The starting design is a 65-residue minibinder modelled against a UTRA domain-containing protein from an unclassified Actinomadura. Its fourth strand pairs with a target strand, while two helices and nearby loops cover the adjoining, largely hydrophobic surface. All structures and outcomes here come from computational predictions assessed at the interface, not from measurements.

Target: MVRRARPAEVAETLGLPAGEPNCLVRRRRLLASGIPVRLNASWFPLDIAGGTVLEEEAPVIVGGVKTALAELGYPQVTAREHITPSRLPTDAEALALEISPERTVMEIMHVGRTAEGKAVEVTITVAPAHYLVAEYEFPLA

Starting design: MSEIVDLGDYTVEKNRRAVIIRFKESGVIIRFYARRPILDYLFEALEEGDPPPYVALVIRLALNR

The predicted pose of the binder on its target:
Amino acid sequence: MVRRARPAEVAETLGLPAGEPNCLVRRRRLLASGIPVRLNASWFPLDIAGGTVLEEEAPVIVGGVKTALAELGYPQVTAREHITPSRLPTDAEALALEISPERTVMEIMHVGRTAEGKAVEVTITVAPAHYLVAEYEFPLA
Amino acid sequence: MSEIVDLGDYTVEKNRRAVIIRFKESGVIIRFYARRPILDYLFEALEEGDPPPYVALVIRLALNR
């Protein structure tokens, strides 16, 4: 498990000093029957998450990350998401997702905050968009 | 055989060709077509409350947020 902070944007969003390994990171690569479908990386302030269930190496947190943080005294009440609908993957992302570097991905940067406005979780999700087709039927006048 | 789960504001059904989301209040129906492993993943992810990004966005828009 990588414990180093992401580039300054994540540390700044979490209100943490730059240049220190001050985040716990949880990374997942999700596979659907061997097909990589999603990359997740979640960052938490180390002073909140260190020594907790969030630090355990188990791939899944029972009840989910938000419940775990709530039980530690940090219930999240709002979230803000920055959505990049389509970008090219990095070389590392294309390798991990097993996609051509010309296949686009959607990125969501999710920031969860307490009622007091404290950012306690940053989660970045990267996923290819090409594996499903959405159909919606609607009337015309 | 199809599988159906009720998630409150909407139901989710999986059959051999699609995952179908039916929104109770609006009556909106959205169908996702994909290969079987992706459909299985999508249904399980929806049931766990952790849908893929594009599906999550579609659901948020369909709930008129």

The binder's Arg31 and Tyr33 form backbone hydrogen bonds with the target's Glu135 and Val133. Binder Ile38 rests against target Ile35 and Tyr131, and binder Pro53 against target Met106, Ile108, Thr125 and Ala127. Every substitution below is in the binder, and each variant is compared with the template, the best design so far.

## Position 34

What happens with glycine in place of Ala34?

Result: The variant ranks higher and becomes the template. This loop alanine lay against target Leu132, whereas glycine only grazes target Tyr131. Binder Leu42 now meets Leu132, and binder Tyr41 hydrogen-bonds to target Arg38. Removing the methyl group may let the neighbouring helix settle differently.

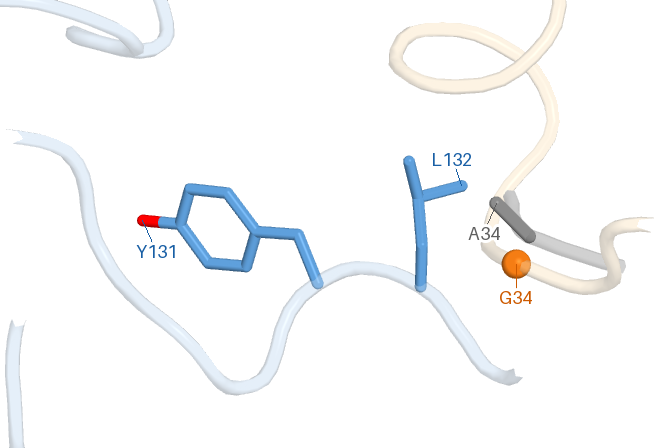
Glycine replaces Ala34 near target Tyr131 and Leu132, with the old side chain gray, the new residue orange and the target's residues blue. Only one of the repeated predictions is pictured each time, with dashes for its possible hydrogen bonds; some don't hold up in repeat predictions, and the text doesn't count them.

## Positions 42 and 53

How does the design fare with tyrosine in place of Leu42 and isoleucine in place of Pro53?

Result: It ranks far lower. Tyrosine keeps the first helix in contact with target Leu132. In the second helix, isoleucine retains target Ile108 and Thr125 but loses Met106 and Ala127. A poorer fit there or crowding by the tyrosine could be responsible.

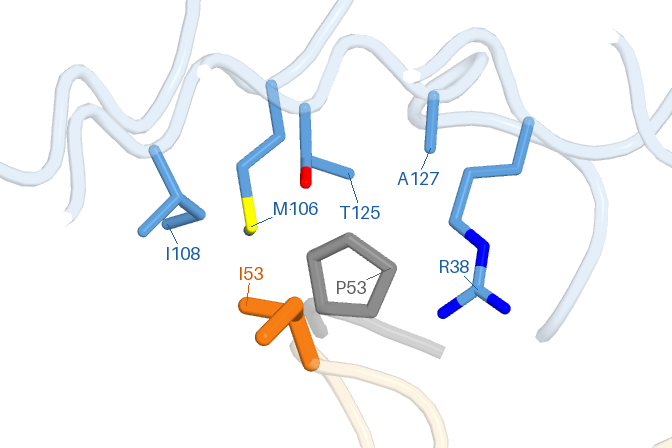
Isoleucine replaces Pro53 near target Met106, Ile108, Thr125 and Ala127.

## Positions 37, 42 and 53

What about isoleucine in place of Pro37, phenylalanine in place of Leu42 and glycine in place of Pro53?

Result: This variant falls far below the template. Ile37 adds target Ser33 to its contact with Ile35, and Phe42 still meets target Leu132. Glycine only skims target Met106 and Ile108, probably leaving proline's space unfilled. However, both variants that remove Pro53 also put an aromatic ring at 42, so the effects cannot be separated.

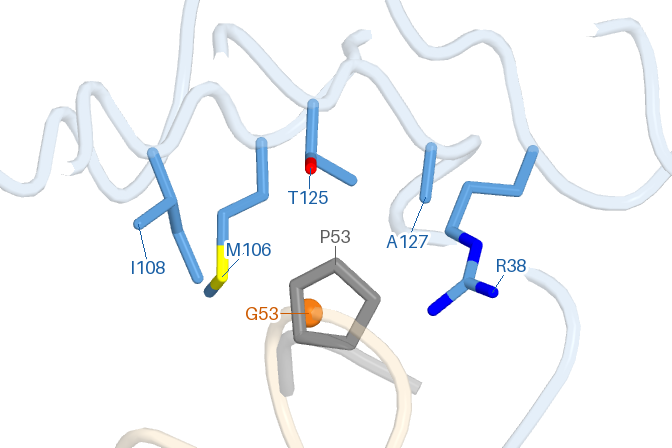
Glycine replaces Pro53 near target Met106, Ile108, Thr125 and Ala127.

## Position 37

Does lysine in place of Pro37 make a difference?

Result: The ranking is about the same, and the template stays. Lysine preserves this loop's contact with target Ile35 and also reaches Ser33, so proline's ring seems dispensable here. Binder Asp50 loses its backbone hydrogen bond to target Arg38 at no evident net cost.

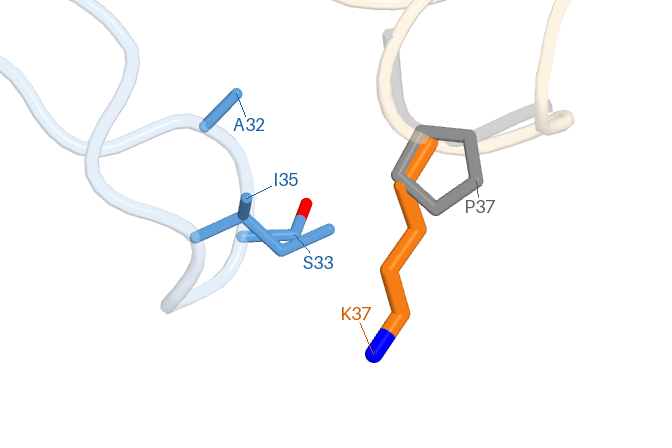
Lysine replaces Pro37 near target Ala32, Ser33 and Ile35.

## Position 4

What comes of threonine in place of Ile4?

Result: The variant ranks level with the template and is not kept. Neither side chain, in the binder's first strand, touches the target consistently, which probably explains why the added polarity matters little.

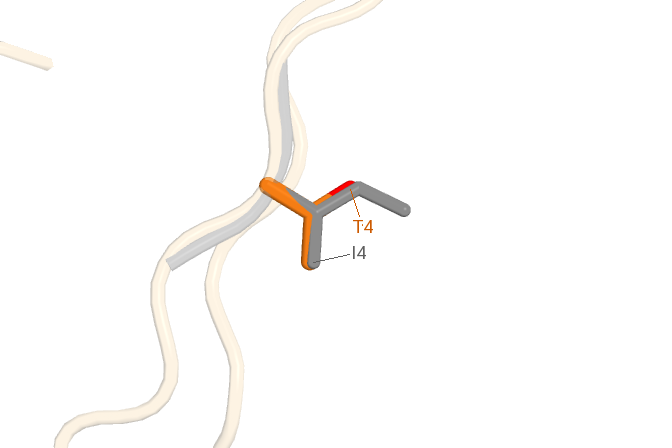
Threonine replaces Ile4, with no target residue close enough to be drawn.

## Positions 39 and 42

How does the first helix take methionine in place of Leu39 and valine in place of Leu42?

Result: The ranking hardly moves, so the template stands. Methionine brushes target Leu132 as leucine did, and Val42 maintains the fuller contact with it. A smaller aliphatic side chain appears sufficient at 42.

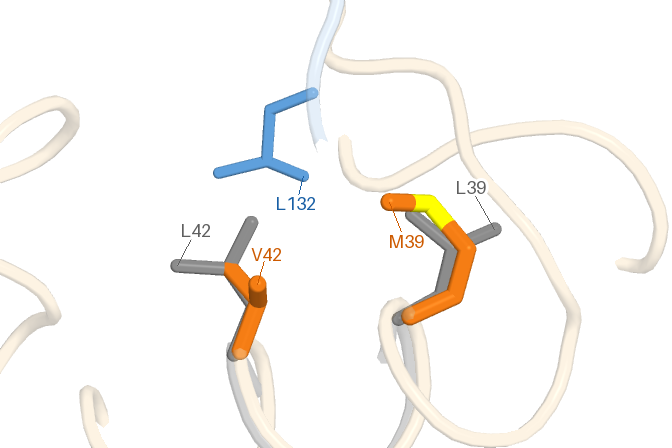
Valine replaces Leu42 and methionine replaces Leu39 near target Leu132.

## Positions 38 and 52

What follows from valine in place of Ile38 and isoleucine in place of Pro52?

Result: The design ranks lower. Valine, one carbon shorter, keeps target Tyr131 and Leu132 but loses Ile35, and binder Leu42 also parts from Leu132. Ile52 gains only glancing contact with target Arg38 and Leu132. Thinner hydrophobic packing is a plausible cause, though either substitution may contribute.

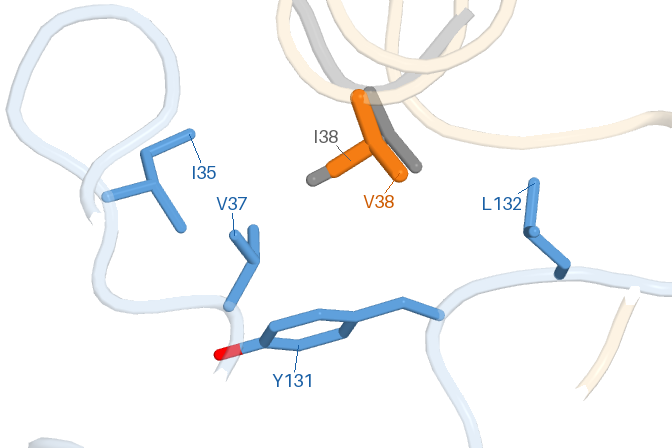
Valine replaces Ile38 near target Ile35, Val37, Tyr131 and Leu132.

## Positions 35 and 38

What is the effect of lysine in place of Arg35 and leucine in place of Ile38?

Result: Together they rank below the template. Lysine gives up arginine's faint contacts with target Ile35 and Tyr131. Leucine keeps both of those neighbours but loses target Leu132. Since leucine matches isoleucine in size, the position of the branch may matter, although the lysine could share the cost.

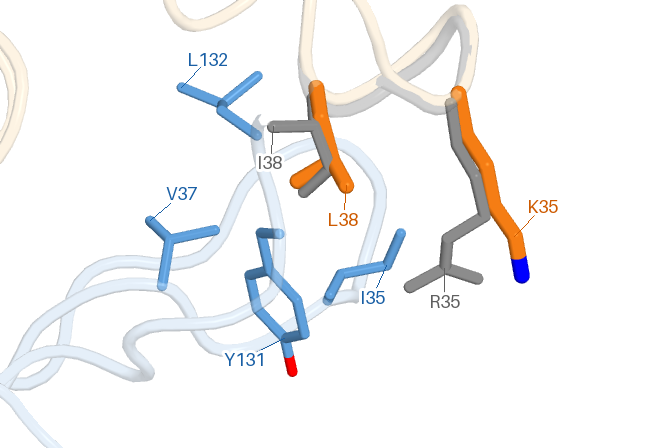
Leucine replaces Ile38 and lysine replaces Arg35 near target Ile35, Val37, Tyr131 and Leu132.

## Position 52

Where does aspartate in place of Pro52 leave the design?

Result: It ranks about where it did, and the template is retained. This loop proline had no lasting target contact, while aspartate forms a salt bridge with target Arg38. Binder Asp50 loses its backbone hydrogen bond to the same arginine, so gains and losses may cancel.

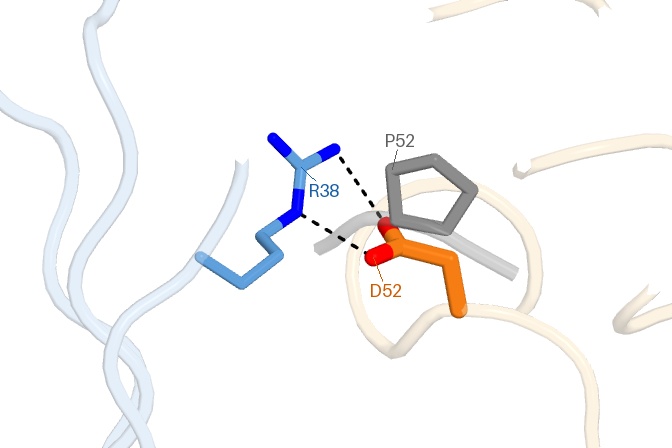
Aspartate replaces Pro52 near target Arg38.

## Positions 57 and 60

How does the second helix respond to tyrosine in place of Leu57 and leucine in place of Arg60?

Result: The variant ranks higher, and both substitutions enter the template. Leu57 touched target Ile83, while the larger tyrosine lies against Met106. Leu60 forfeits arginine's salt bridge with target Glu81. Nearby, binder Tyr54 hydrogen-bonds to the backbone of target Ala134, and binder Val58 meets Ala134 and Tyr136. A better-seated helix may outweigh the lost charge pair, but neither substitution can be credited alone.

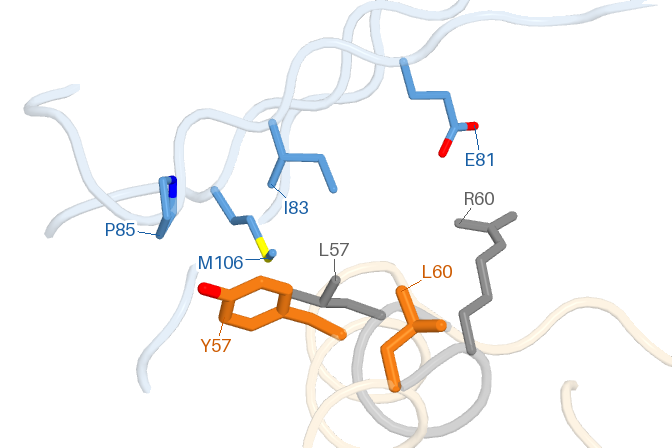
Tyrosine replaces Leu57 and leucine replaces Arg60 near target Glu81, Ile83, Pro85 and Met106.

## Positions 33 and 38

What happens with histidine in place of Tyr33 and phenylalanine in place of Ile38?

Result: The ranking is essentially unchanged, and neither is adopted. Histidine preserves the backbone pairing with target Val133 and the hydrogen bond to Glu135. Phenylalanine keeps target Ile35, Tyr131 and Leu132 and adds Val37, suggesting room for a larger hydrophobic group at 38.

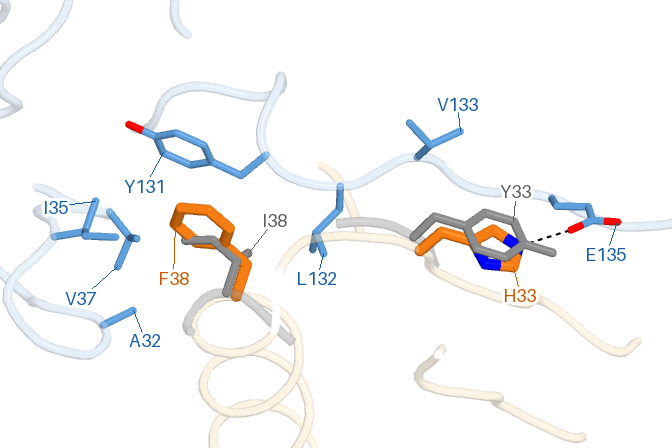
Phenylalanine replaces Ile38 and histidine replaces Tyr33 near target Ile35, Val37, Tyr131, Leu132, Val133 and Glu135.

## Position 30

How does the pairing strand fare with tyrosine in place of Ile30?

Result: This variant ranks lower. Both side chains rest against target Tyr136, but with tyrosine, binder Tyr54 loses its hydrogen bond to target Ala134 and binder Val58 loses touch with that alanine. The bulky ring may displace the second helix.

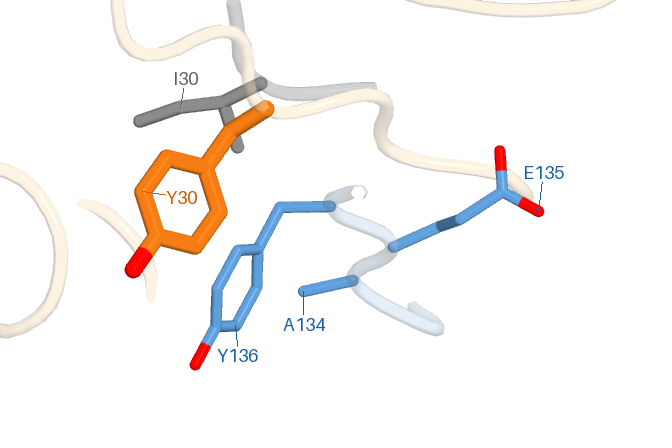
Tyrosine replaces Ile30 near target Ala134, Glu135 and Tyr136.

## Positions 54 and 65

What about phenylalanine in place of Tyr54 and glutamate in place of Arg65?

Result: The variant ranks alongside the template, which stays. Phenylalanine cannot hydrogen-bond to the backbone of target Ala134, but it still lies against Leu132 and Ala134 and adds Met106. At the binder's end, glutamate loses arginine's hydrogen bond to target Tyr136 and its contact with Phe138. Neither hydrogen bond appears essential.

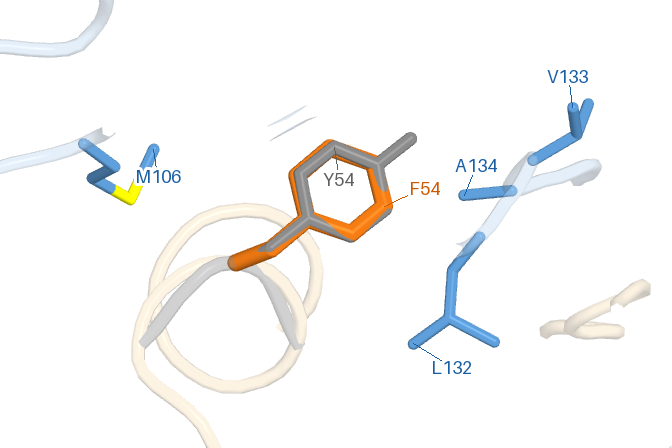
Phenylalanine replaces Tyr54 near target Met106, Leu132, Val133 and Ala134.

## Positions 29 and 33

Do glutamine in place of Ile29 and arginine in place of Tyr33 change anything?

Result: The design ranks much as before, so both are set aside. Glutamine, like isoleucine, only grazes target Glu135, Tyr136 and Glu137. Arginine loses tyrosine's contacts with Glu135 yet keeps the backbone bond to target Val133. Strand pairing uses main-chain atoms, which likely explains the tolerance.

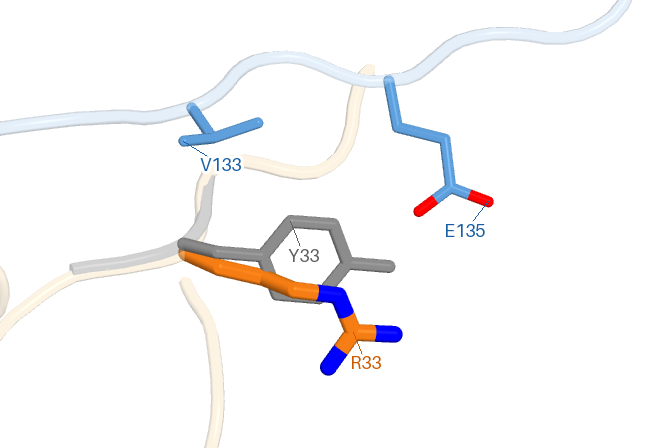
Arginine replaces Tyr33 near target Val133 and Glu135.

## Positions 33 and 41

What if arginine in place of Tyr33 comes with phenylalanine in place of Tyr41?

Result: No real change in rank follows, and the template holds. Arginine again keeps only the backbone pairing with target Val133. Phe41 retains target Ala32 and Val37 and adds Leu30, so the ring seems to serve this hydrophobic patch without a hydroxyl.

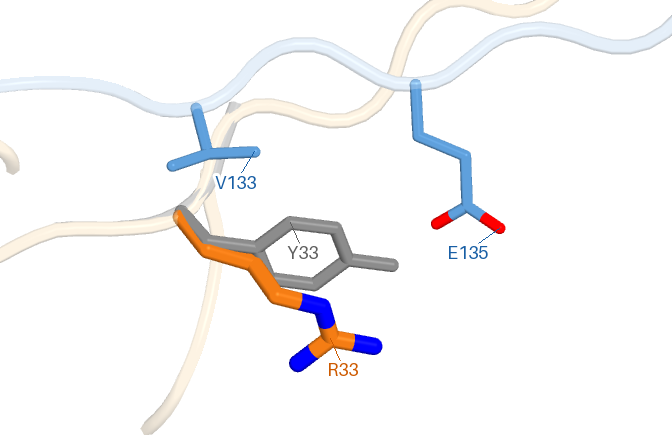
Arginine replaces Tyr33 near target Val133 and Glu135.

## Positions 54 and 61

What comes of serine in place of Tyr54 and aspartate in place of Leu61?

Result: The variant ranks far lower. Serine loses the ring's contacts with target Leu132 and Ala134, and merely skims Met106, Ile108 and Ala127. Leu61 brushed target Tyr136, whereas aspartate brings a charge near hydrophobic Ile83. Binder Tyr57 and Val58 also lose contacts, and new salt bridges from binder Arg31 to target Glu135 and Glu137 do not compensate. Either polar substitution could unseat the helix.

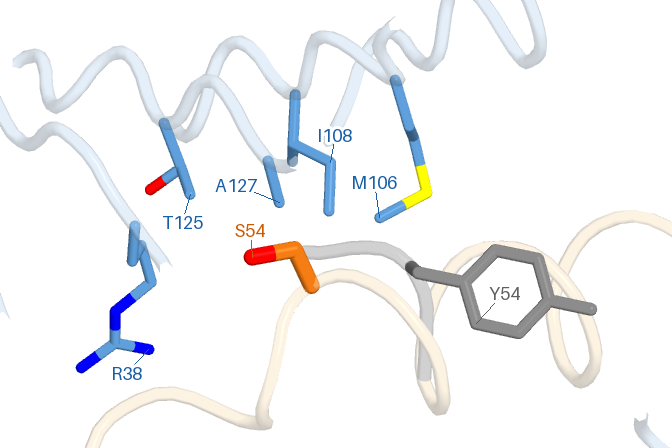
Serine replaces Tyr54 near target Met106, Ile108, Thr125 and Ala127, with the old binder laid onto the new pose.

## Positions 34, 40 and 42

How does the design fare with serine in place of Gly34, threonine in place of Asp40 and valine in place of Leu42?

Result: It ranks higher, and all three are carried forward. Where glycine made only faint contact, serine hydrogen-bonds to the backbone of target Tyr131, something alanine's methyl could not do either. Binder Arg36 now rests against target Ile35 and Tyr131, and binder Pro37 forms a backbone hydrogen bond with target Ser33. Position 40 stays clear of the target, and Val42 keeps target Leu132. A better-anchored loop may explain the gain, though serine is not tested alone.

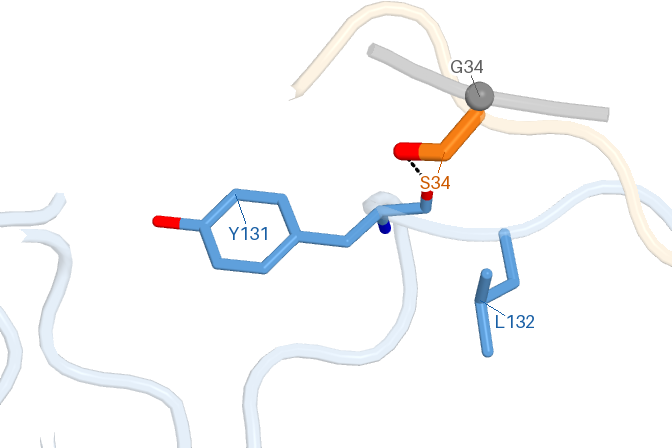
Serine replaces Gly34 near target Tyr131 and Leu132.

## Position 38

What does valine in place of Ile38 do by itself?

Result: The variant ranks lower. Valine keeps target Tyr131 and Leu132 but no longer reaches Ala32, and binder Arg36 parts from target Ile35 and Tyr131. As in the earlier valine variant, the side chain seems too short to fill this site.

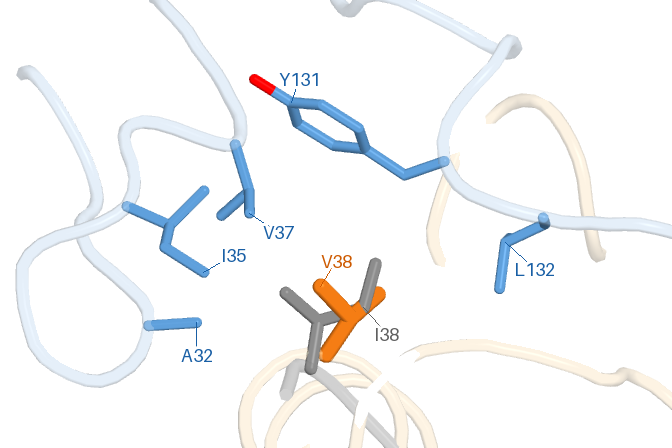
Valine replaces Ile38 near target Ala32, Ile35, Val37, Tyr131 and Leu132.

## The design and its target

The best design is the last template, carrying Ser34, Thr40, Val42, Tyr57 and Leu60. It ranks far higher than the start, and its interface is predicted with confidence.

Final design: MSEIVDLGDYTVEKNRRAVIIRFKESGVIIRFYSRRPILTYVFEALEEGDPPPYVAYVILLALNR

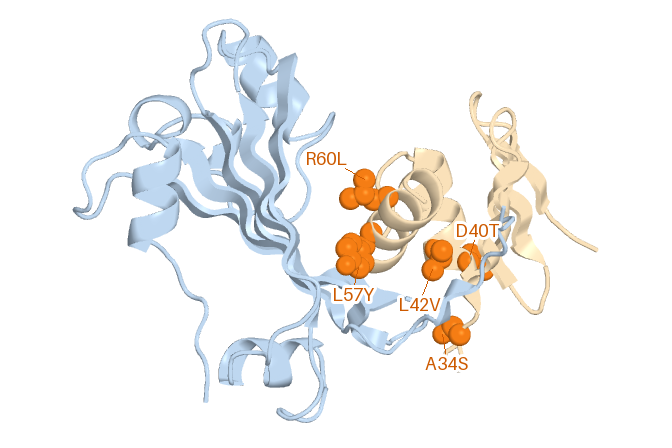
The final complex, with the target pale blue, the binder pale orange and the side chains that differ from the start as orange spheres.

The predictions favor a binder that pairs a strand with target Val133 and Glu135 and covers the hydrophobic surface beside it. On that strand, binder position 33 accepts tyrosine, histidine or arginine, while 30 prefers isoleucine to tyrosine. In the following loop, the favored design has serine at 34, bonded to the backbone of target Tyr131, and isoleucine at 38, where phenylalanine is also tolerated. The first helix offers an aromatic ring at 41 to target Ala32 and Val37, and valine or leucine at 42 to Leu132.

In the second helix, the predictions favor Pro53 against target Met106, Ile108, Thr125 and Ala127, an aromatic ring at 54 over Leu132 and Ala134, and Tyr57 near Ile83, Pro85 and Met106, introduced together with Leu60.

They argue against valine at 38 and, from combined substitutions only, against leucine at 38, replacing Pro53 while putting a ring at 42, and small polar or charged residues at 54 and 61. Added salt bridges bring no evident gain in these models, so hydrophobic fit and backbone hydrogen bonds look like the better priorities.